How does a small helical protein get a grip on a surface crowded with negative charge? This site, on a GNAT-family acetyltransferase from Abiotrophia, mixes glutamates and aspartates with aromatic rings and a few basic side chains. Charged groups are comfortable in water, so a binder has to repay them for any water it displaces.

The target sequence: MTITFREITSDNYSQVLNLKITPEQEAAKFVSPVVRSLADAWFYREEGITYPKAIYSDEDLVGFIMYELDPEEQHVFVWRFLIDQAFQGRGYGRQTIEAVVEMAKQQTQMTKVVADYVDGNEPMKKILLGLGFEETGFDQAINEHIMVYQL

The starting binder, 70 residues long: NELTPEEEEEVLRMAYNTMKRRERRAYKQGISPDDPLVRATMFEEMREKAKRLFPGKAEEAYEIVIEKYR

Predicted structure:
């Protein structure tokens, strides 16, 4: 079982749009719907650093991720990701962040992976700490803990 | 010590990139980039970056930022 990030194409677009989060996740606002992330990707398209992708476990579509490859900050930033409700609880969230770190190691200019989480998002906190991310700050303006993996 | 035109361009590029990144992070959380705390943290970051870019000209560099984004 291998996590890969694939383009969103005519073959998977409808399925990607229909990925579901739990009612609890929606109410807590820890995870945004895919359509919001695609709108943001379109809005920021001229900057050329934002990458919406489908998450596959082997041939199964299991989720969505949007990340930044930012040459000015020299970081890969996990903007958003979600694992479809039907695939949660199987370790795919952890494996997704592992895959981001492995991808970042292949980037010649990147020095770190950054992933932030909203205060109170304990599932995300556990994943990041378990993978060796360290908190480097807290952004009060947006209520987020800043988590960094040094490459 | 006045900045050269090339140094000024570098400061403005840094400030623009910082502003856009902070804007993306604010919108990520459904917060206006015009929120006073968002703007205050943006200016603090720009000041620290200007100081690192041009330590002997930090005040001059930051004045360019203030004039552009105030």
């Amino acid at each position: 079982m291998t996590i890969t990030f694939r383009e969103i194409t005519s073959d998977n677009y409808s399925q990607v749009l229909n990925l579901k989060i739990t009612p609890e996740q929606e109410a807590a606002k820890f995870v945004s719907p895919v359509v919001r992330s695609l709108a943001d990707a379109w809005f920021y398209r001229e900057e050329g650093i934002t990458y919406p992708k489908a998450i596959y476990s082997d041939e199964d579509l299991v989720g969505f991720i949007m990340y930044e490859l930012d040459p000015e900050e020299q970081h890969v930033f996990v903007w958003r990701f979600l694992i479809d409700q039907a695939f949660q609880g199987r370790g795919y969230g952890r494996q997704t962040i592992e895959a981001v770190v492995e991808m970042a190691k292949q980037q010649t200019q990147m020095t770190k992976v950054v992933a932030d989480y909203v205060d109170g998002n304990e599932p995300m906190k556990k994943i990041l700490l378990g993978l060796g991310f360290e908190e480097t700050g807290f952004d009060q303006a947006i209520n987020e803990h800043i988590m960094v993996y040094q490459l | 010590n006045e900045l050269t035109p090339e140094e000024e361009e570098e400061v403005l590029r840094m400030a623009y990139n910082t502003m856009k990144r902070r804007e993306r992070r604010a919108y990520k959380q459904g917060i206006s980039p015009d929120d006073p705390l968002v703007r205050a943290t943006m200016f603090e970051e720009m000041r620290e970056k200007a100081k690192r870019l041009f330590p002997g000209k930090a005040e001059e560099a930051y004045e360019i930022v203030i004039e552009k984004y105030r």

All structures and binding effects here are predicted by computer, and none has been measured.

The binder meets the target mainly through its first helix and the following loop, with some help from its second helix. Substitutions are always in the binder. Each mutant is made from the reference, the best design so far, and compared with it.

## E23W/R25S

In the first helix, E23 hydrogen-bonds to target Y44 and lies against it, while R25 forms a salt bridge with target E68 and rests on F77. What happens with tryptophan and serine in their places?

Result: A large predicted loss, with no reliable binding pose. Serine lacks arginine's reach and charge, and tryptophan may be too bulky, but their effects cannot be separated. The starting design remains the reference.

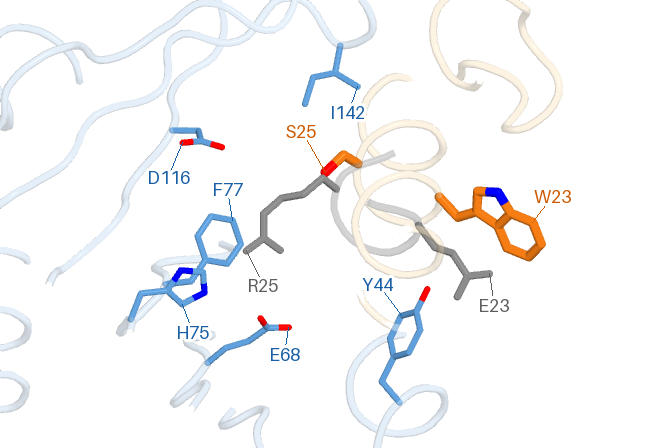
E23W/R25S near target Y44, E68 and F77; in the close-ups, old side chains are gray, new ones orange and target residues blue. Dashes in these pictures mark polar contacts in a single prediction; a bond that most other predictions lack is treated as absent in the text.

## G30D

G30, in the loop after the first helix, has no lasting contact with the target. How does an aspartate fare here?

Result: The modelled interface improves. D30 forms a salt bridge with target R36, a positive charge on this largely acidic surface, which probably explains the gain. G30D joins the reference.

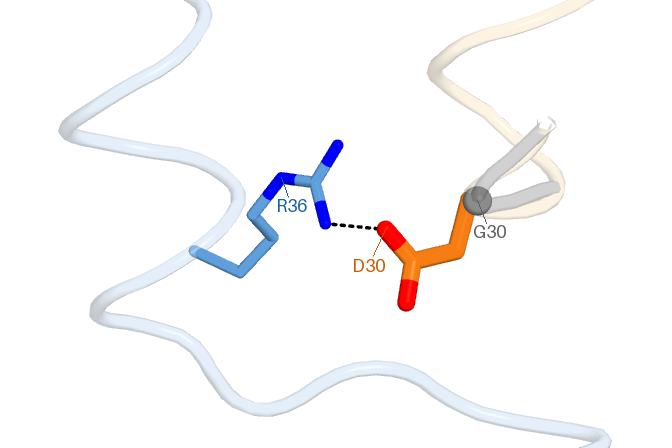
G30D beside target R36.

## R24K/Q29N

R24 lies against target Y44, E68 and W79 and forms salt bridges with E47, E68 and D70. Q29 touches target I142 and E144, hydrogen-bonding to the latter. Can lysine and asparagine stand in for them?

Result: Predicted affinity is lower, and the reference stays. K24 loses target D70, while N29 keeps its partners. Nearby, binder R25 switches from target E68 to D116, and binder Y27 loses target R36 and Y44. Even similar side chains seem able to shift the helix, though either could be responsible.

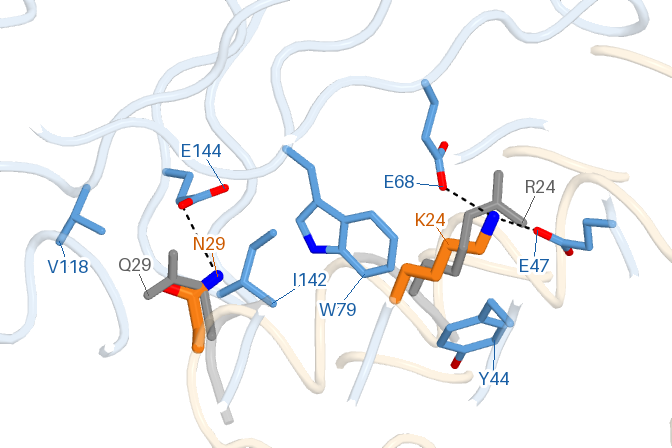
R24K/Q29N with target Y44, E47, E68, W79, I142 and E144.

## K28A/T41A

K28 lies along target F77 and W79 and pairs with the charge of E144. T41, in the second helix, grazes target A141. What if both become alanine?

Result: The modelled interface deteriorates, so neither is kept. A28 retains only target W79, A41 has no regular partner, and binder E23 and Y27 come away from target Y44. Lysine's long chain and charged tip are the likelier loss, although T41A may contribute.

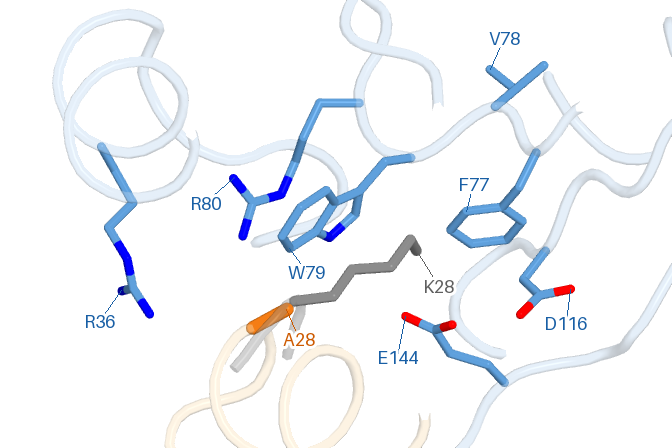
K28A near target F77, W79 and E144.

## K20H/K28Y

K20 only brushes target Y44 and E47 in the reference, while K28 engages F77, W79 and E144. How do histidine and tyrosine compare with these lysines?

Result: Predicted affinity is far lower, and no convincing pose emerges. The pair trades flexible, positive side chains for rigid, largely neutral rings, which plausibly suits the neighboring acids poorly. The reference is unchanged.

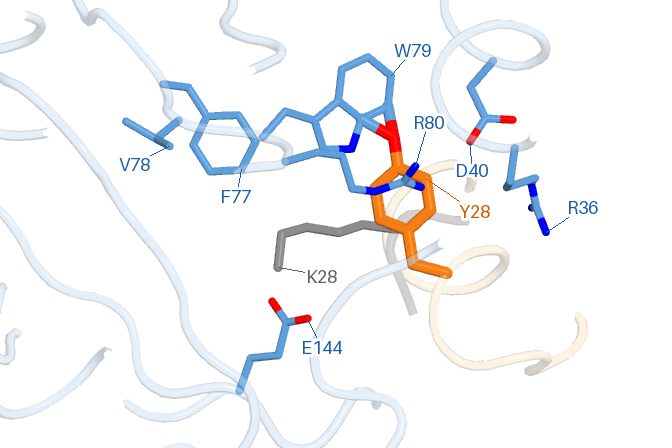
K28Y near target F77, W79 and E144.

## Y27G/R52K

Y27 rests on target Y44 and hydrogen-bonds through its backbone to R36. R52, in the second helix, has no regular target partner. What do glycine and lysine do here?

Result: A predicted gain, and both enter the reference. G27 keeps the backbone bond, which needs no side chain, and K52 stays out of contact. Binder K28 gains a hydrogen bond to the backbone of target W79, while R24 loses target D70 and Q29 no longer lies against E144. Removing the ring may let the helix settle differently, but R52K could also play a part.

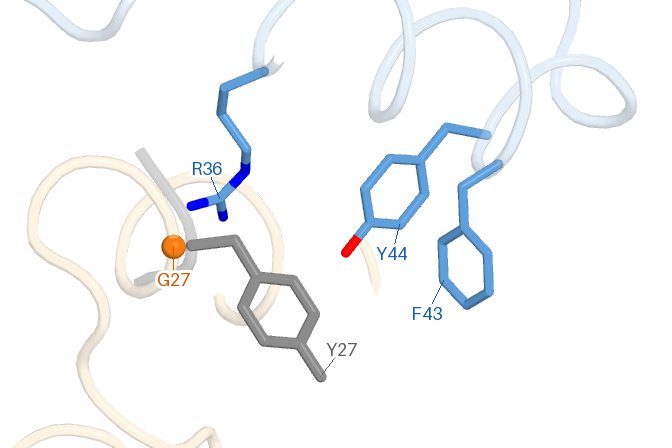
Y27G with target R36, F43 and Y44.

## V38L

V38, in the second helix, makes glancing contact with target A141. What is the effect of a larger hydrophobic residue, leucine?

Result: The modelled interface deteriorates sharply. L38 does nestle against target A141, but binder E23 loses target Y44, and K28 loses its bond to the W79 backbone. The extra bulk may lever the first helix out of position. Valine stays.

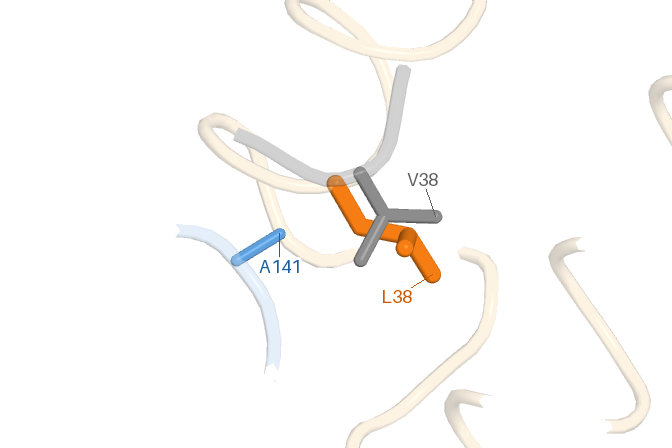
V38L beside target A141.

## L53Y/R70G

Neither L53, in the second helix, nor R70, at the binder's C-terminus, has a steady partner on the target. Do tyrosine and glycine make a difference?

Result: Predicted affinity is essentially unchanged. Y53 just reaches target E72 and G70 remains unengaged, consistent with both being peripheral. The reference stays as it is.

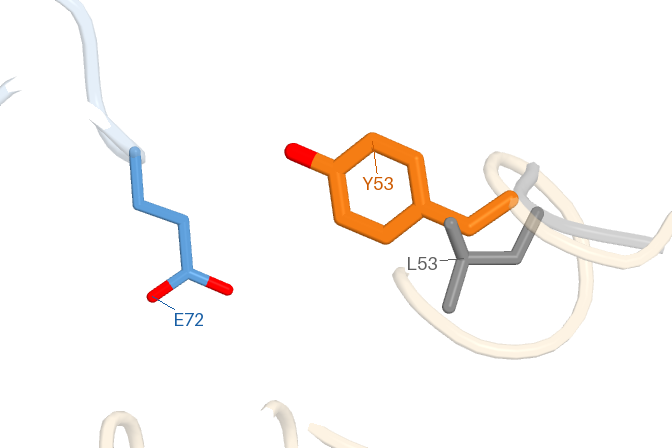
L53Y near target E72.

## G27Y/D30I

Both G27 and D30 engage target R36, through a backbone hydrogen bond and a salt bridge respectively. What if tyrosine returns at 27 and isoleucine takes 30?

Result: A large predicted loss, and the reference holds. Y27 regains target Y44 and adds a backbone bond to R80, and binder K20 and R24 pick up salt bridges. But I30 lies against target R36 without answering its charge, and binder K28 loses the W79 backbone bond. The new contacts apparently cannot make up for undoing what earlier mutants gained.

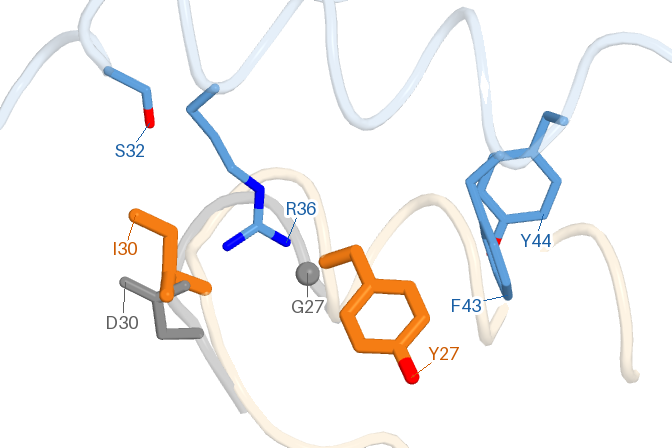
G27Y/D30I with target R36, F43 and Y44.

## R13N/K49N

R13, in the first helix, has no consistent target contact. K49, in the second, forms a salt bridge with target E73. How does the binder fare with asparagine at both?

Result: Predicted affinity drops, and neither is adopted. Both asparagines are out of contact. The missing salt bridge is a likely cause, even though an unfavorable approach between binder E45 and target E73 also disappears. Less positive charge overall may matter too.

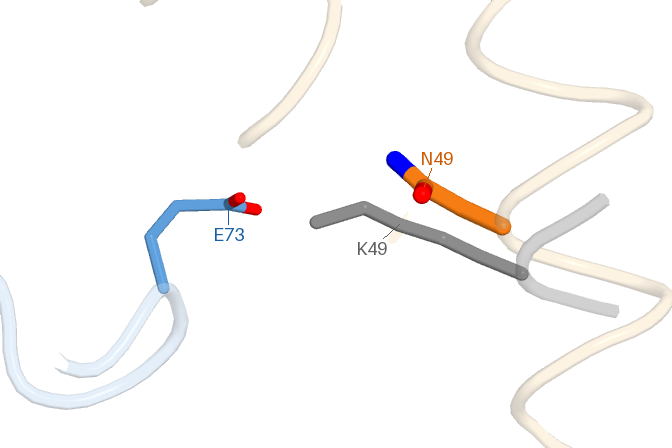
K49N near target E73.

## E2N/I31V

E2, near the N-terminus, makes no steady target contact, while I31 in the loop leans on target I142. What follows from asparagine at 2 and valine at 31?

Result: The modelled interface improves, and both are carried forward. V31 still leans on target I142 and N2 remains unengaged, so the contacts do not explain the gain or show which substitution earns it.

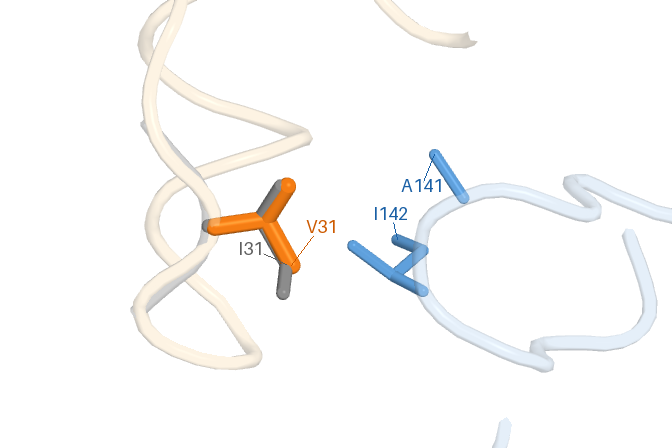
I31V with target A141 and I142.

## Q29N

Binder Q29 now touches target I142 and hydrogen-bonds to E144 and to the backbone of the target's K29. How does asparagine, one carbon shorter, do on its own?

Result: A predicted loss, so glutamine stays. N29 keeps target E144 and I142, but its bond to the target backbone moves from K29 to I142. Binder K28 also gains contact with target F77. Glutamine's reach probably fits better, and this substitution may account for some of the loss with R24K/Q29N.

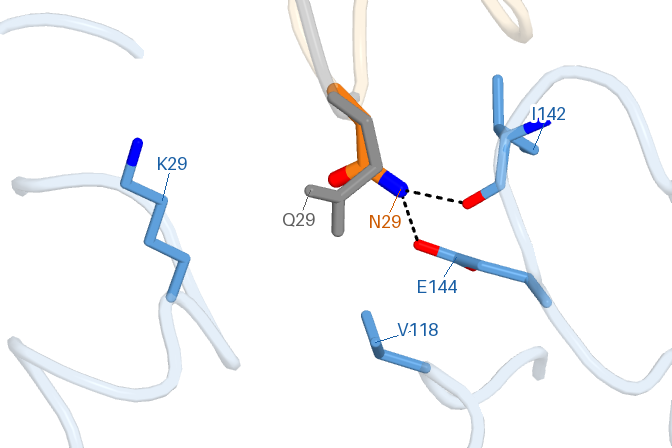
Binder Q29N with target K29, V118, I142 and E144.

## R22Y/G27R

R22 forms a salt bridge with target D139, and G27 offers its backbone to target R36. What happens with tyrosine at 22 and arginine at 27?

Result: Predicted affinity falls steeply, and the reference is retained. Y22 finds no stable partner. R27 keeps the backbone bond and hydrogen-bonds to target Y44, while binder E23 loses its own bond to that tyrosine. The lost salt bridge, competition for Y44 and a positive charge near target R36 could all contribute.

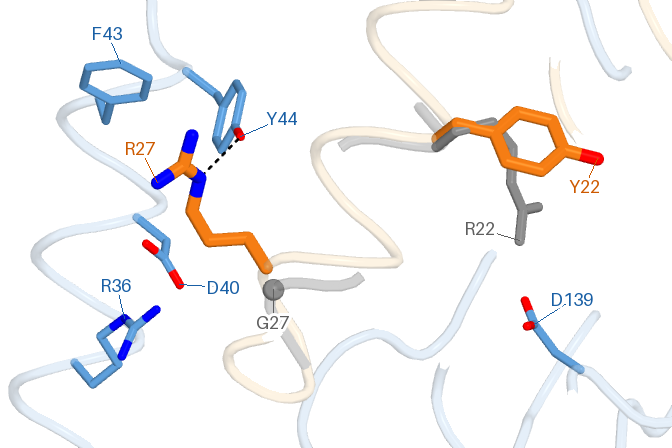
R22Y/G27R with target R36, Y44 and D139.

## E23Y/K28Q

E23 hydrogen-bonds to target Y44. K28 touches target W79 and I142, bonds to the W79 backbone and pairs with E144. Can tyrosine and glutamine fill these roles?

Result: The modelled interface deteriorates greatly, and both are discarded. Y23 has no steady contact. Q28 hydrogen-bonds to target W79 and R80 but has no charge to offer E144. As with E23W/R25S, a ring at 23 accompanies a lost positive charge, so the cause remains ambiguous.

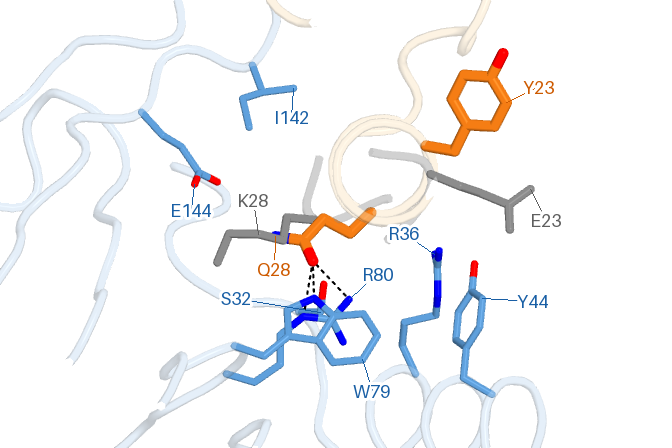
E23Y/K28Q with target Y44, W79, R80 and E144.

## D30P

D30 pairs with target R36. What does proline do at this loop position?

Result: A large predicted loss, with no dependable pose. Proline removes the charge and restricts the backbone, which may distort the loop as it leaves the helix. Aspartate stays.

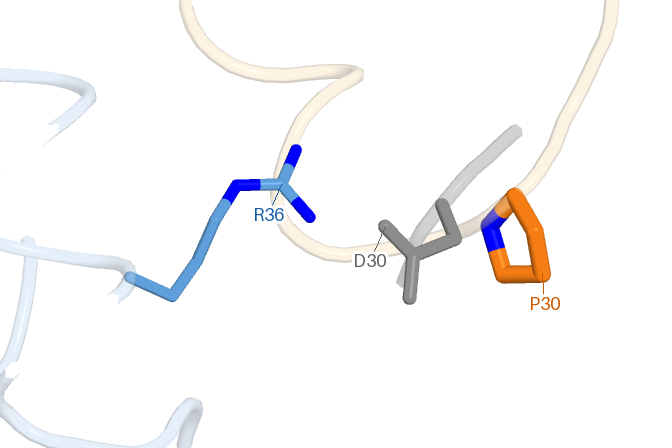
D30P beside target R36.

## A26G/D30I

A26, in the first helix, lightly touches target I142, and D30 holds its salt bridge to target R36. How do glycine and isoleucine perform together?

Result: Predicted affinity is much lower, the pose is uncertain, and the reference stands. Isoleucine again cannot balance the arginine, and glycine may loosen the helix. Both mutants containing D30I fare badly, though neither tests it alone.

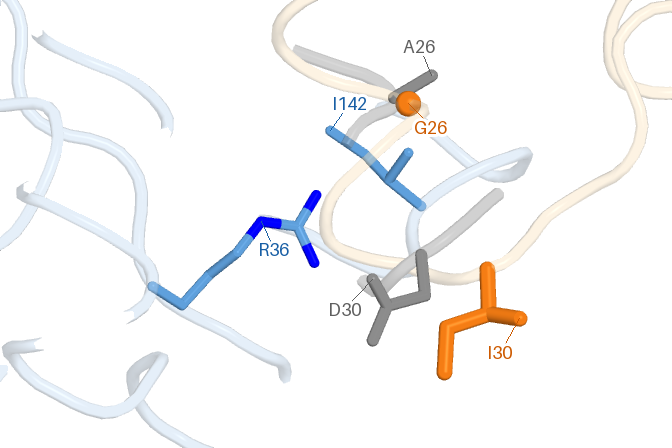
A26G/D30I with target R36 and I142.

## D30G

The D30 salt bridge to target R36 now sits among several later substitutions. What happens if this position alone reverts to glycine?

Result: The modelled interface deteriorates, so D30 remains. G30 scarcely reaches target R36, and binder K20 and E23 lose target Y44, despite new contacts for R24 and K28. Together with the earlier G30D gain, this suggests that the aspartate helps position the helix as well as pairing charges.

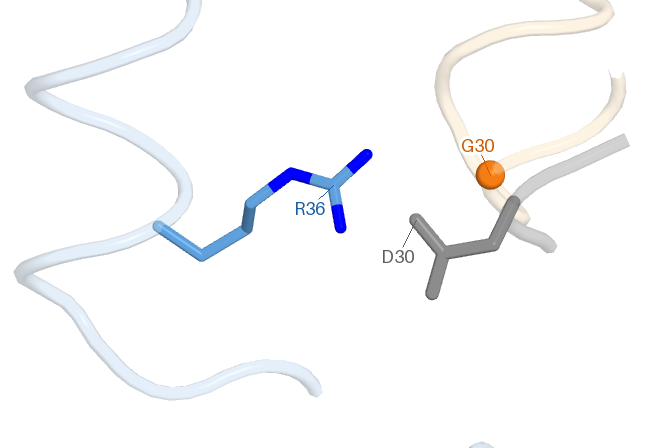
D30G beside target R36.

## R24E

R24 lies against target Y44 and W79 and forms salt bridges with E47 and E68. What is the effect of glutamate here?

Result: A steep predicted loss, and no trustworthy pose. A negative side chain would face the very acids that arginine pairs with, making repulsion the likely reason. R24 is kept.

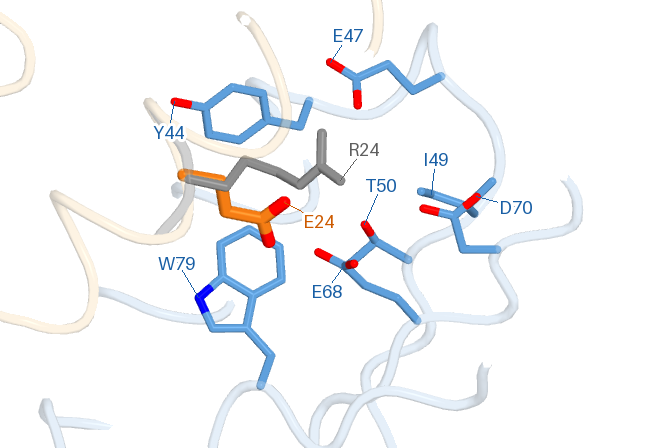
R24E laid onto the earlier design's pose, with target Y44, E47, E68, D70 and W79.

## E23V

E23 lies against target Y44 and hydrogen-bonds to it. How does a small hydrophobic residue, valine, compare?

Result: Predicted affinity is lower, and the reference is unchanged. V23 only skims target Y44, binder K20 loses that ring, and Q29 loses the backbone of target K29. Glutamate probably suits this spot because it has both the reach and an oxygen to accept a hydrogen bond.

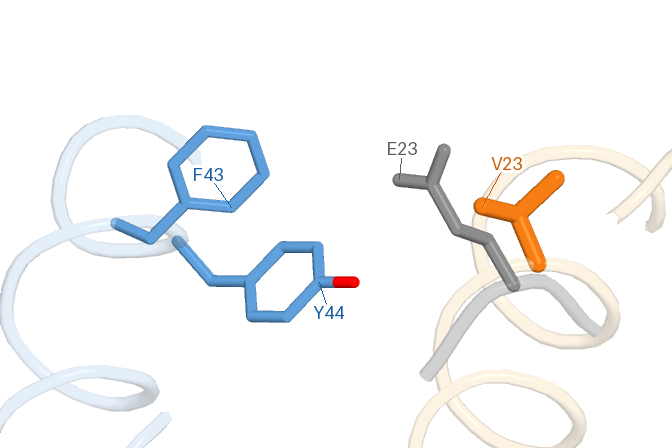
E23V with target F43 and Y44.

## What this target wants

The best design is the reference established by E2N/I31V. It carries E2N/Y27G/G30D/I31V/R52K, with a confidently modelled interface and far higher predicted affinity than the start.

Its sequence: NNLTPEEEEEVLRMAYNTMKRRERRAGKQDVSPDDPLVRATMFEEMREKAKKLFPGKAEEAYEIVIEKYR

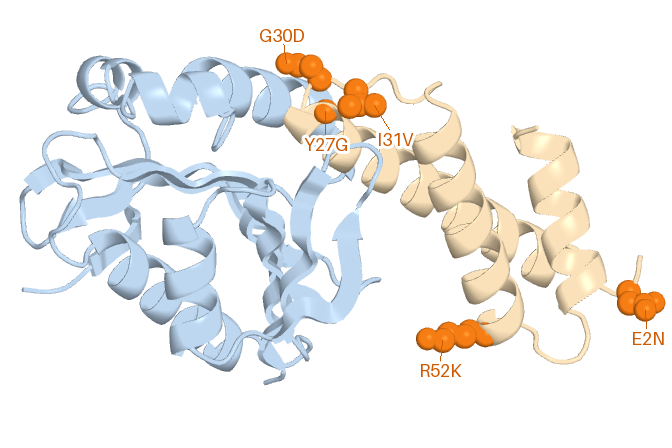
The final complex, with the target pale blue, the binder pale orange and side chains that differ from the start as orange spheres.

The predictions favor long, positive side chains where the first helix meets acids and aromatic rings: R24 for target E47, E68, Y44 and W79, and K28 for target E144 and W79. R22, R25 and K49 pair with target D139, E68 and E73 respectively, though the evidence for them comes from double mutants. Binder N17, R21 and L37 also make contacts but were never varied.

The modelled interface also wants acids in particular places, with D30 facing target R36 and E23 facing Y44. At 29 it prefers glutamine to the shorter asparagine. Glycine at 27 and valine at 31 belong to favored pairs, without proof of their individual worth.

The predictions argue against a negative charge at 24, proline or a missing acid at 30, and leucine in place of V38. Mutants with rings at 23 or 28, or bulky residues replacing G27, also fare poorly, always alongside another substitution. A new contact is worth judging by what it does to the rest of the interface, since several mutants add one and still lose predicted affinity.